The target is the COMM domain of COMM domain-containing protein 7 from Dictyostelium discoideum.

Target sequence: QVLDMQWRFGVTTSSSEFTKSNTTGSTFLQLKLVLDKGNNIKEDVHMELTLPQFYEFLKEMQSAKASLEYFN

Starting minibinder sequence: SVSRYAELFAYALSRSSPETIIRSLRNAERQYDETEPNPEERVAYRHLLVAIVAFAERQGVDSSELLREGRRLFRKFGGDDEEFDRLYREFQ

This is the structural model for those sequences.
Amino acid sequence: QVLDMQWRFGVTTSSSEFTKSNTTGSTFLQLKLVLDKGNNIKEDVHMELTLPQFYEFLKEMQSAKASLEYFN
Amino acid sequence: SVSRYAELFAYALSRSSPETIIRSLRNAERQYDETEPNPEERVAYRHLLVAIVAFAERQGVDSSELLREGRRLFRKFGGDDEEFDRLYREFQ
């Protein structure tokens, strides 16, 4: 299950380390999920997505749901 | 990959209580307040928010409280109820 979820957009200025080569004028999402995998095992999943990748992420989330429906 | 992460997120949401999802949205609200997103970023916030709320409903893990909180945040992120309903239906 989801224990925590943090999401914010990357800063394209003020920090050169954070604005690496793929941030030239692009907005991107930082997503952190803290998942409970059972037996007190937690996993942190970190993602940095450009806007095109973010919309791909949403599409894939929608498709995963449709696939589950087909396996009835 | 993006596909694998999307599957993990969807699965994790399907196993979560509405209260846990609401808490996670409030953590995201704090991030929103701290970063003051630009209009393009606010659009992405709204899309992710609707995806989470719509997914929760289709998986049977929603509540009236989650929907109410989702609409509140959607408005805060610069949207309105008509846009929320449209995106919600498209995610269905």

All structures and binding effects described here are computed predictions, not laboratory measurements.

In the first step, A10->I + S16->R + E41->I leaves predicted binding about the same. Binder I10 reaches target M61, A64 and L68, where alanine had no stable contact. The binder's loop residue R16 adds a salt bridge to target D4, while position 41 moves from target F9 to T27. The binder also shifts, and its R23 loses a hydrogen bond to the target L3 backbone, so gains and losses may cancel. The starting design remains the current lead.

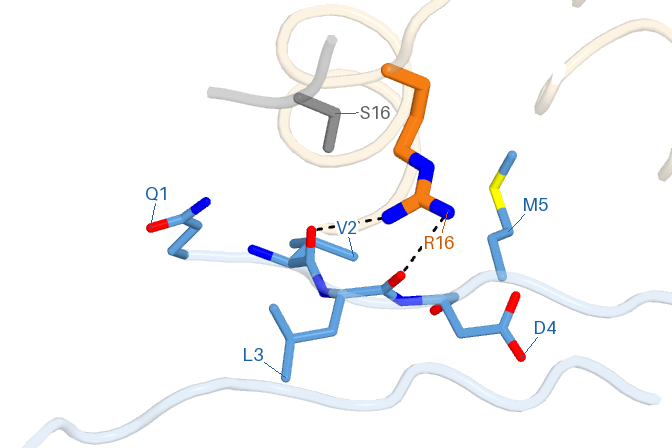
Binder S16->R beside target Q1 to M5, with the old side chain gray, the new one orange and target residues blue. Each close-up shows one of several predicted models, with close polar atoms joined by dashes; the text follows the consensus of the predictions, so the two can differ.

Once A28->I + H47->A is in the sequence, predicted affinity is essentially unchanged. Binder I28 rests against target W7 just as alanine did, so the extra bulk finds no new partner. Binder A47 only grazes target Y55, against which the histidine packed, and the binder shifts. Neither substitution is kept.

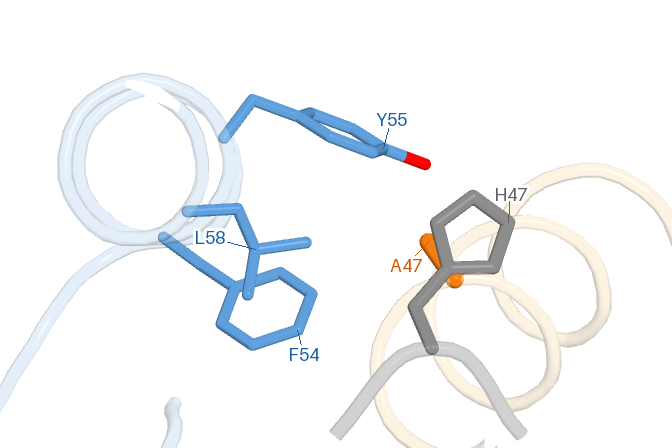
Binder H47->A beside target F54, Y55 and L58.

A6->Y + F9->V + I52->Q merits a look because it is predicted to impair binding. In the current lead, binder A6 sits against target F57, E60 and M61, and binder F9 against target M5, L33, F57 and M61. The variant cannot be placed reliably, so its contacts are unknown. Crowding at position 6, lost bulk at 9 or polarity at 52 could each contribute, and all are discarded.

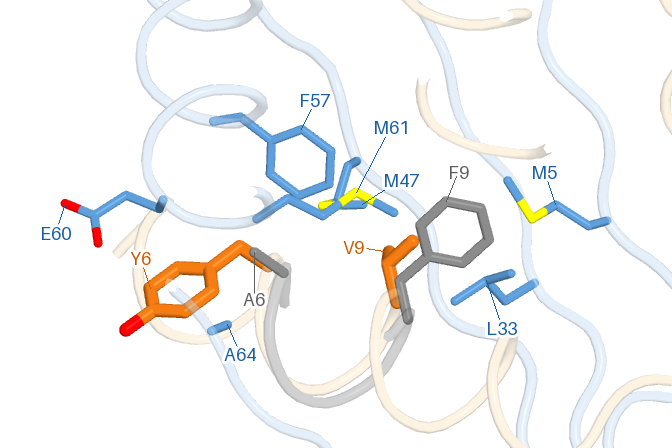
Binder F9->V and A6->Y with target M5, L33, F57, E60 and M61.

The computed effect of F9->N + N38->Q + F91->Q on binding is neutral. Binder N9 gives up much of the ring's hydrophobic packing but keeps target F57 and hydrogen bonds to target W7, which may compensate. Binder Q91 retains target Q62 but loses M61, and the binder's loop residue Q38 only brushes the target. The current lead stands.

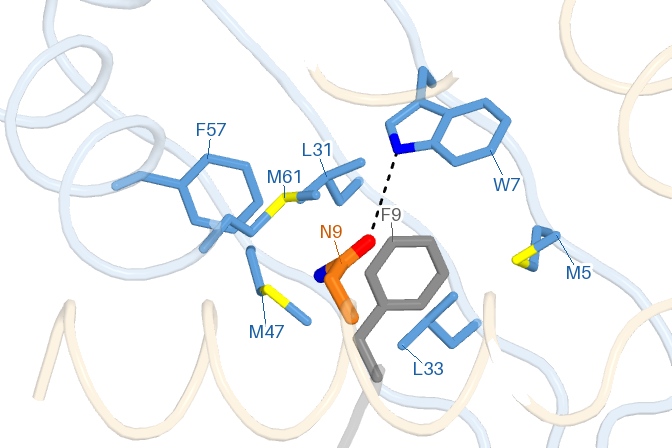
Binder F9->N with target M5, W7, L33, F57 and M61.

In the next step, E41->V renders the binder slightly stickier toward the target in the prediction. Both side chains, in binder helix 3, lie against target F9, and a nonpolar valine plausibly suits that aromatic ring better than a charged glutamate. Binder L8 and A12 also pick up contact with target L33. This variant becomes the current lead.

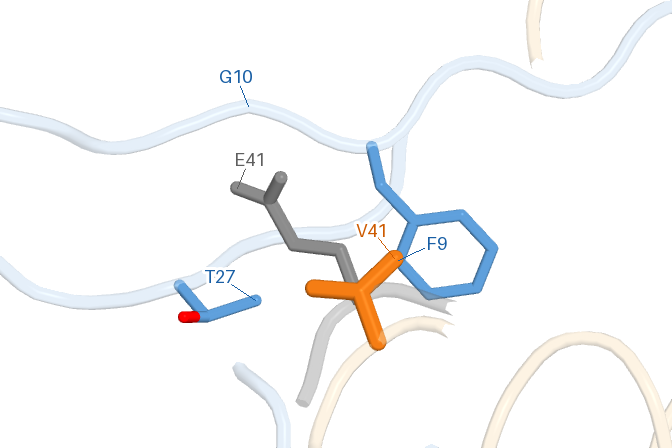
Binder E41->V beside target F9, G10 and T27.

With T20->V + V41->I + L48->M in place, modelled affinity is higher. Binder I41 extends from target F9 to V11 and T27. The flexible binder M48 keeps leucine's contacts with target W7 and F54 and adds target F9 and F57, while binder position 20 remains at the margin. Fuller coverage of the target's aromatic patch is a likely reason, although no substitution is tested alone. All three carry forward.

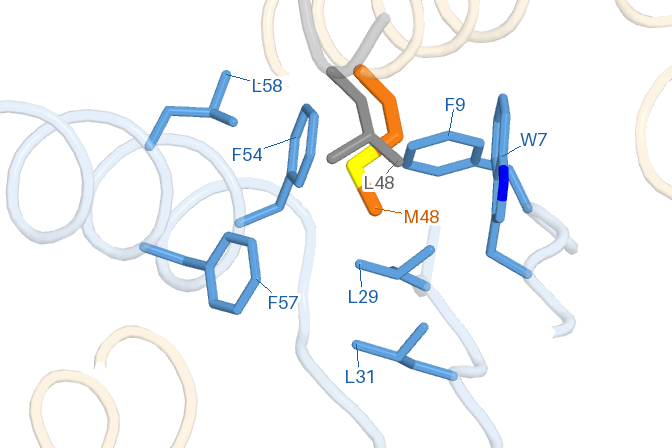
Binder L48->M among target W7, F9, F54 and F57.

A12->F + F91->W is of interest because it hardly moves predicted binding. Binder F12 spreads beyond target L33 to V2, V34 and L35, whereas binder W91 meets the same target M61 and Q62 as before. Binder I41 meanwhile loses its packing against target F9 and T27, possibly offsetting the gain. The pair is set aside.

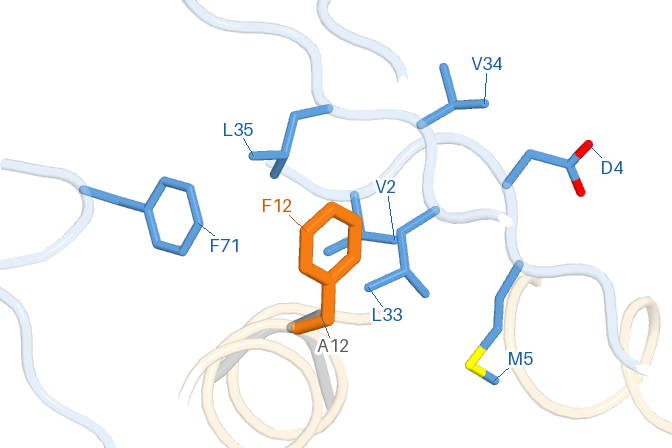
Binder A12->F beside target V2, L33, V34 and L35.

The predicted effect of Y5->P + S16->A + Y45->D on binding is positive. Binder P5 keeps target M47 and F57 while releasing L49, and lies near the start of helix 1, where proline is more easily tolerated. Binder A16 settles against target V2, which serine only grazed. Binder D45 still touches target F9 but loses the hydrogen bond to its backbone, and it hydrogen bonds to target W7 where tyrosine packed. An indole NH is a natural partner for a carboxylate, though the credit cannot be divided. The variant becomes the current lead.

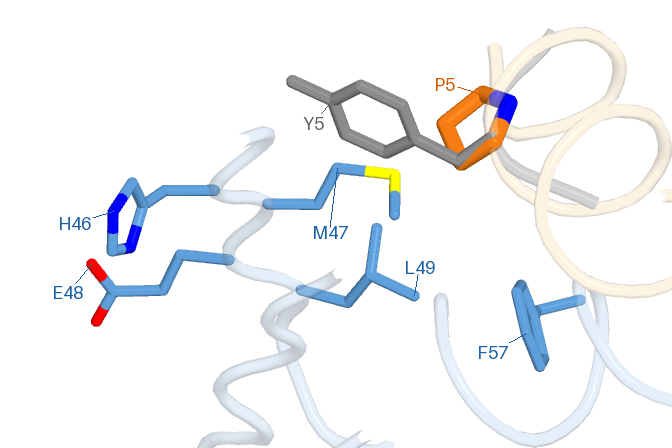
Binder Y5->P beside target M47, L49 and F57.

In this step, L8->I + F55->I makes the modelled binder hold the target more tightly. Local contacts do not explain why: binder I8 loosens from target L33, and binder I55 meets target M61 and K65 just as phenylalanine did. A subtle reseating may be responsible, since binder S3, F9 and A10 gain target E60, M47 and M61, respectively. Both substitutions join the current lead.

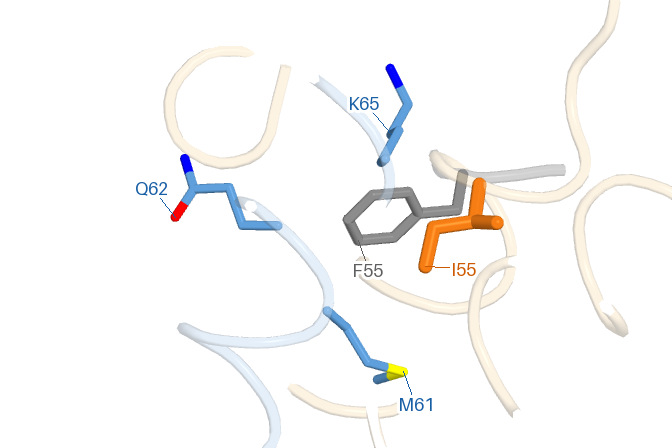
Binder F55->I beside target M61, Q62 and K65.

Once A10->I + H47->G is introduced, expected affinity is lower. Binder I10 touches target M61, as alanine already did, while binder G47 gives up the histidine's packing against target Y55 and L58. Alanine at 47 was tolerated in an earlier pair, so glycine's tendency to loosen a helix may matter more than the missing ring. The current lead is retained.

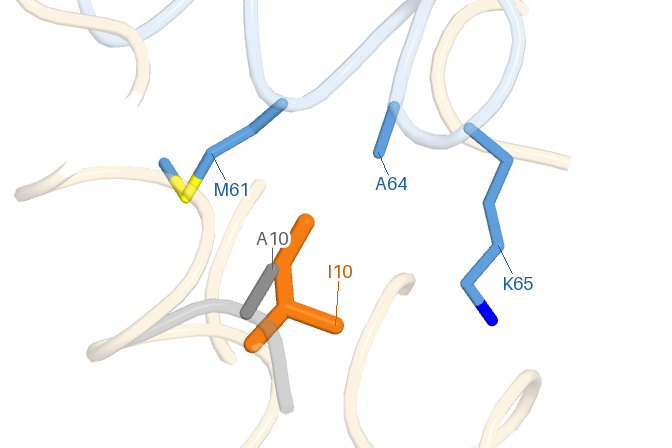
Binder A10->I beside target M61, A64 and K65.

I41->Y + A54->G deserves attention because it greatly impairs computed binding. Binder Y41 keeps target F9, G10 and T27 and adds a hydrogen bond to the G10 backbone, and the binder G54 backbone bonds to target K65. However, binder F91 loses target M61 and its backbone bond to target Q62. A bulky ring or a glycine in helix 3 may disturb the fit more than the new bonds repay. Neither is kept.

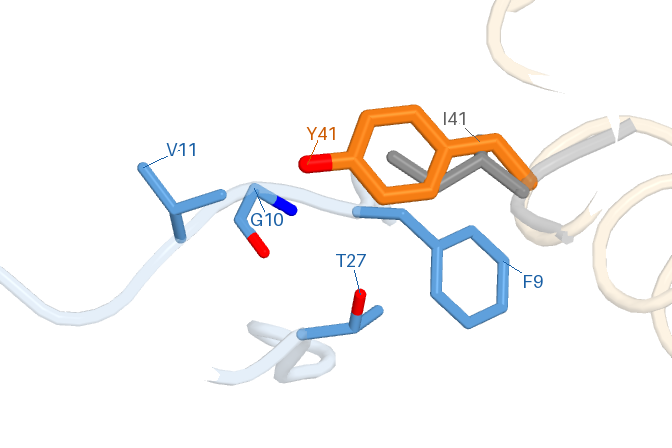
Binder I41->Y beside target F9, G10, V11 and T27.

The modelled effect of F9->L + A16->N + A44->P on binding is strongly negative. In the current lead, binder F9 nestles among target M5, L31, L33, M47 and F57, binder A16 meets target V2, and binder A44 meets target F9 and F54. No dependable arrangement emerges for the variant, which is dropped. Proline may distort helix 3, but the other substitutions could also contribute.

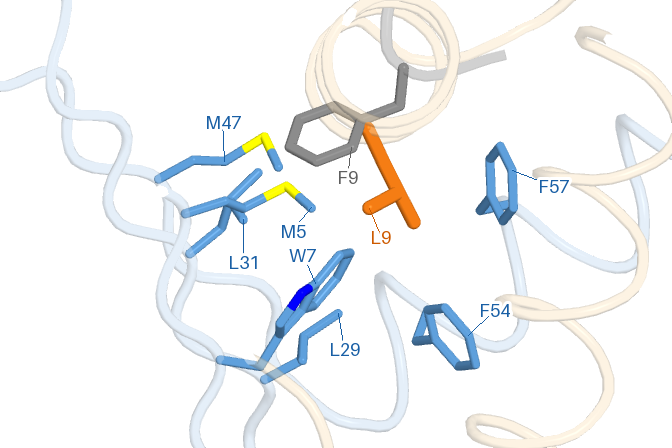
Binder F9->L with target M5, L31, M47 and F57.

Here, V2->L + F9->L is predicted to render the binder less sticky toward the target. Binder L9 retains target L31 and F57 but loses M5, L33 and M47, suggesting that leucine fills this hydrophobic site less well than phenylalanine. Binder position 2 moves from target E56 and F57 to E60, which binder S3 and A6 no longer touch. The current lead is unchanged.

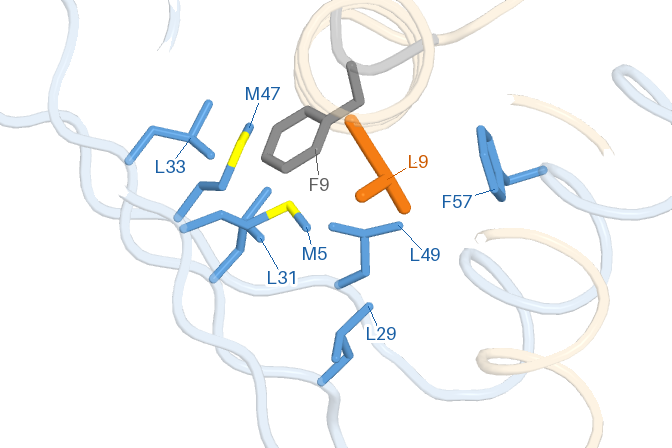
Binder F9->L with target M5, L31, L33, M47 and F57.

Once R15->G is in the sequence, predicted affinity is far lower. Binder R15 only skims target Q1, and the variant has no trustworthy bound structure, so direct contacts do not account for the loss. Glycine may destabilize the end of helix 1, or the missing positive charge may matter. Arginine stays.

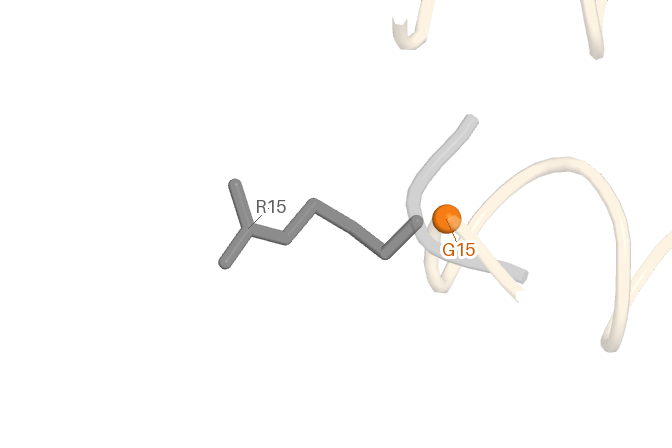
Binder R15->G, with the old binder laid onto the new pose and no target residue near enough to draw.

E7->I + A44->D + M48->R is worth examining because it sharply weakens predicted binding. Before the change, binder E7 touches target A64, binder A44 and M48 both lie against target F9 and F54, and M48 also reaches target W7. The variant's placement is uncertain. Burying charges against this aromatic patch would probably be costly, though the substitutions are not separated. None carries forward.

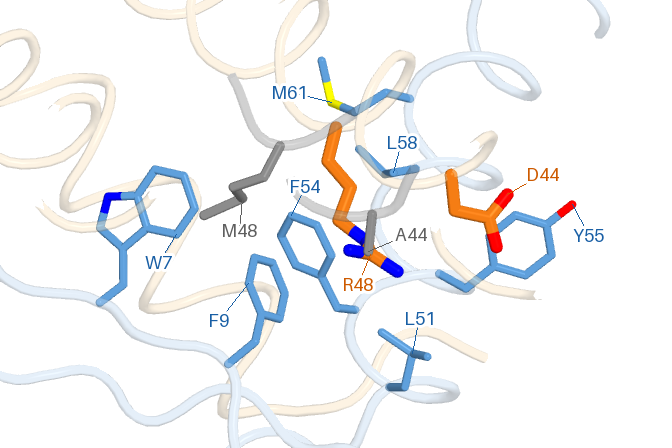
Binder M48->R and A44->D with target W7, F9, F54 and L58.

The expected effect of V2->L + P5->L + F9->L on binding is strongly negative. Binder L2 exchanges target F57 for Q53, and binder L5 meets target M47 as proline did. Binder L9 loses target M5 and M47 while gaining M61, and binder A10, A12 and A16 lose their former partners. Helix 1 appears to sit less well along the target, and the variant is discarded.

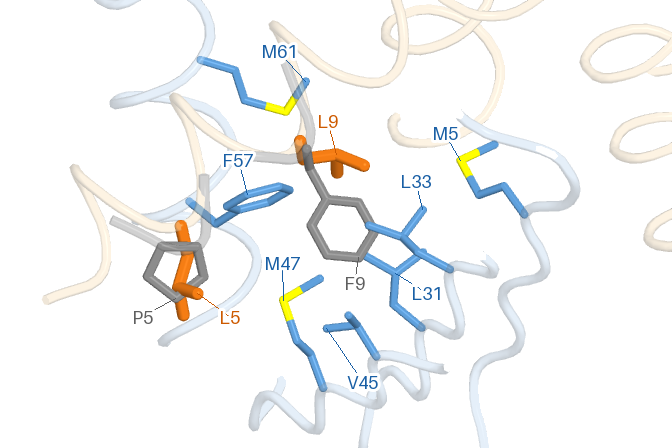
Binder F9->L and P5->L with target L31, L33, M47, F57 and M61.

In this step, I55->W makes the binder's predicted hold on the target far weaker. Isoleucine lies against target M61 and K65, whereas tryptophan reaches target F57, L58 and M61. Binder S24 loses its hydrogen bond to the target M5 backbone, and binder S3 and F9 lose target E60 and M47, respectively. The large indole probably pushes the partners out of register. Isoleucine is retained.

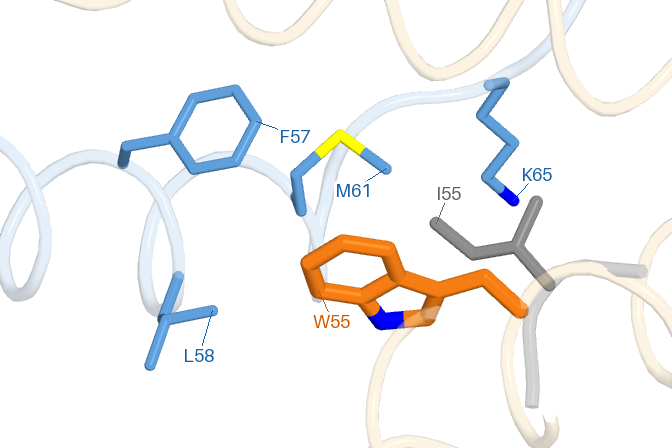
Binder I55->W beside target F57, L58, M61 and K65.

With V2->I + A6->Q + L13->Q in place, computed affinity is much lower. Binder Q6 loses alanine's close fit against target F57, E60 and M61, and binder Q13 brings a polar group to target M5 and M61. Binder position 2 moves from target E56 and F57 to Y70, while binder E7 and A10 now meet target F71. Helix 1 thus seems displaced, perhaps because glutamine suits these largely nonpolar sites poorly. The current lead stands.

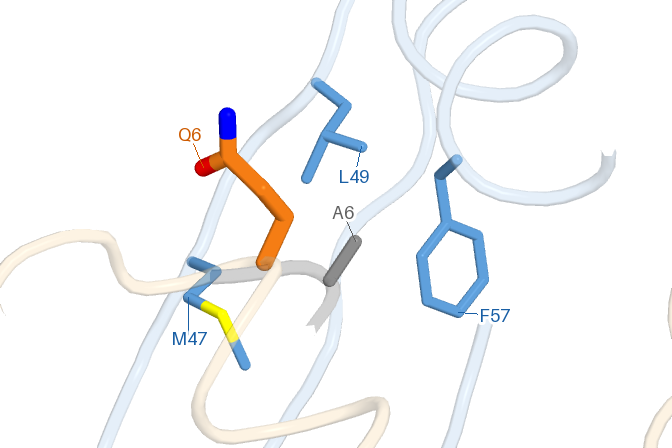
Binder A6->Q with target M47, L49 and F57, the old binder laid onto the new pose.

V20->W + S24->M + F91->S merits a look because it severely impairs modelled binding. Binder W20 spreads from target L3 across V2 to M5, but binder M24 lacks the hydroxyl of serine and loses the hydrogen bond to the target M5 backbone. Binder S91 hydrogen bonds to target Q62 yet forfeits the ring's packing against target M61, Q62 and K65. These losses may outweigh the broader contact at 20, and the set is not kept.

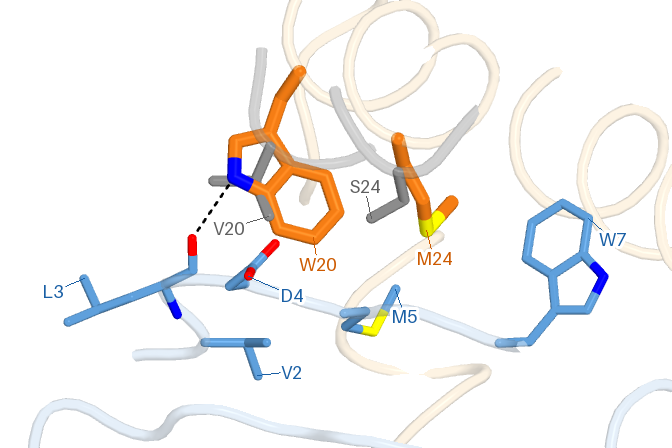
Binder V20->W and S24->M beside target V2, L3, D4, M5 and W7.

The best design overall is the lead reached with L8->I + F55->I, and it is predicted to bind far better than the starting design, with a confidently modelled interface. Relative to the start, it carries Y5->P + L8->I + S16->A + T20->V + E41->I + Y45->D + L48->M + F55->I.

Final sequence: SVSRPAEIFAYALSRASPEVIIRSLRNAERQYDETEPNPEIRVADRHMLVAIVAIAERQGVDSSELLREGRRLFRKFGGDDEEFDRLYREFQ

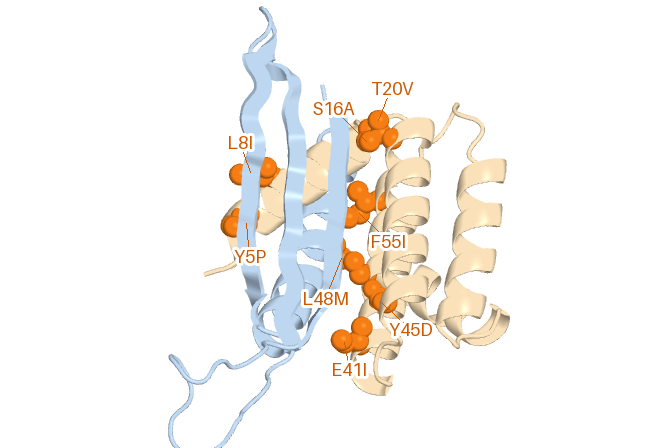
The whole final complex, with the target pale blue, the binder pale orange and side chains that differ from the start as orange spheres.

The predictions favor a binder that covers the target's hydrophobic surface with closely sized side chains. Around target W7, F9 and F54, binder helix 3 does best with a branched aliphatic residue at 41, alanine at 44, a hydrogen bond acceptor such as aspartate at 45 and a flexible nonpolar methionine at 48. Against target M61 and K65, the favored binder residues are a medium-sized isoleucine at 55 and an aromatic ring at 91.

In binder helix 1, the predictions favor proline at 5, a small residue at 6 against target F57, E60 and M61, and phenylalanine at 9. Every variant with leucine at 9 fares worse, although asparagine there, together with glutamine at 91, is tolerated in the starting design. Along the target stretch from V2 to M5, binder A16 and V20 supply compact nonpolar contacts, binder R23 and S24 hydrogen bond to the backbone, and R23 pairs with target D4.

The predictions disfavor tryptophan at binder position 55 and glycine at 15, each tested alone. On the weaker evidence of combined substitutions, they also disfavor glycine or proline within helix 3, charges at 44 and 48, and large side chains at 6 or at 20 and 24. Added bulk or an extra hydrogen bond tends to bring no predicted benefit when it unseats the rest of the interface.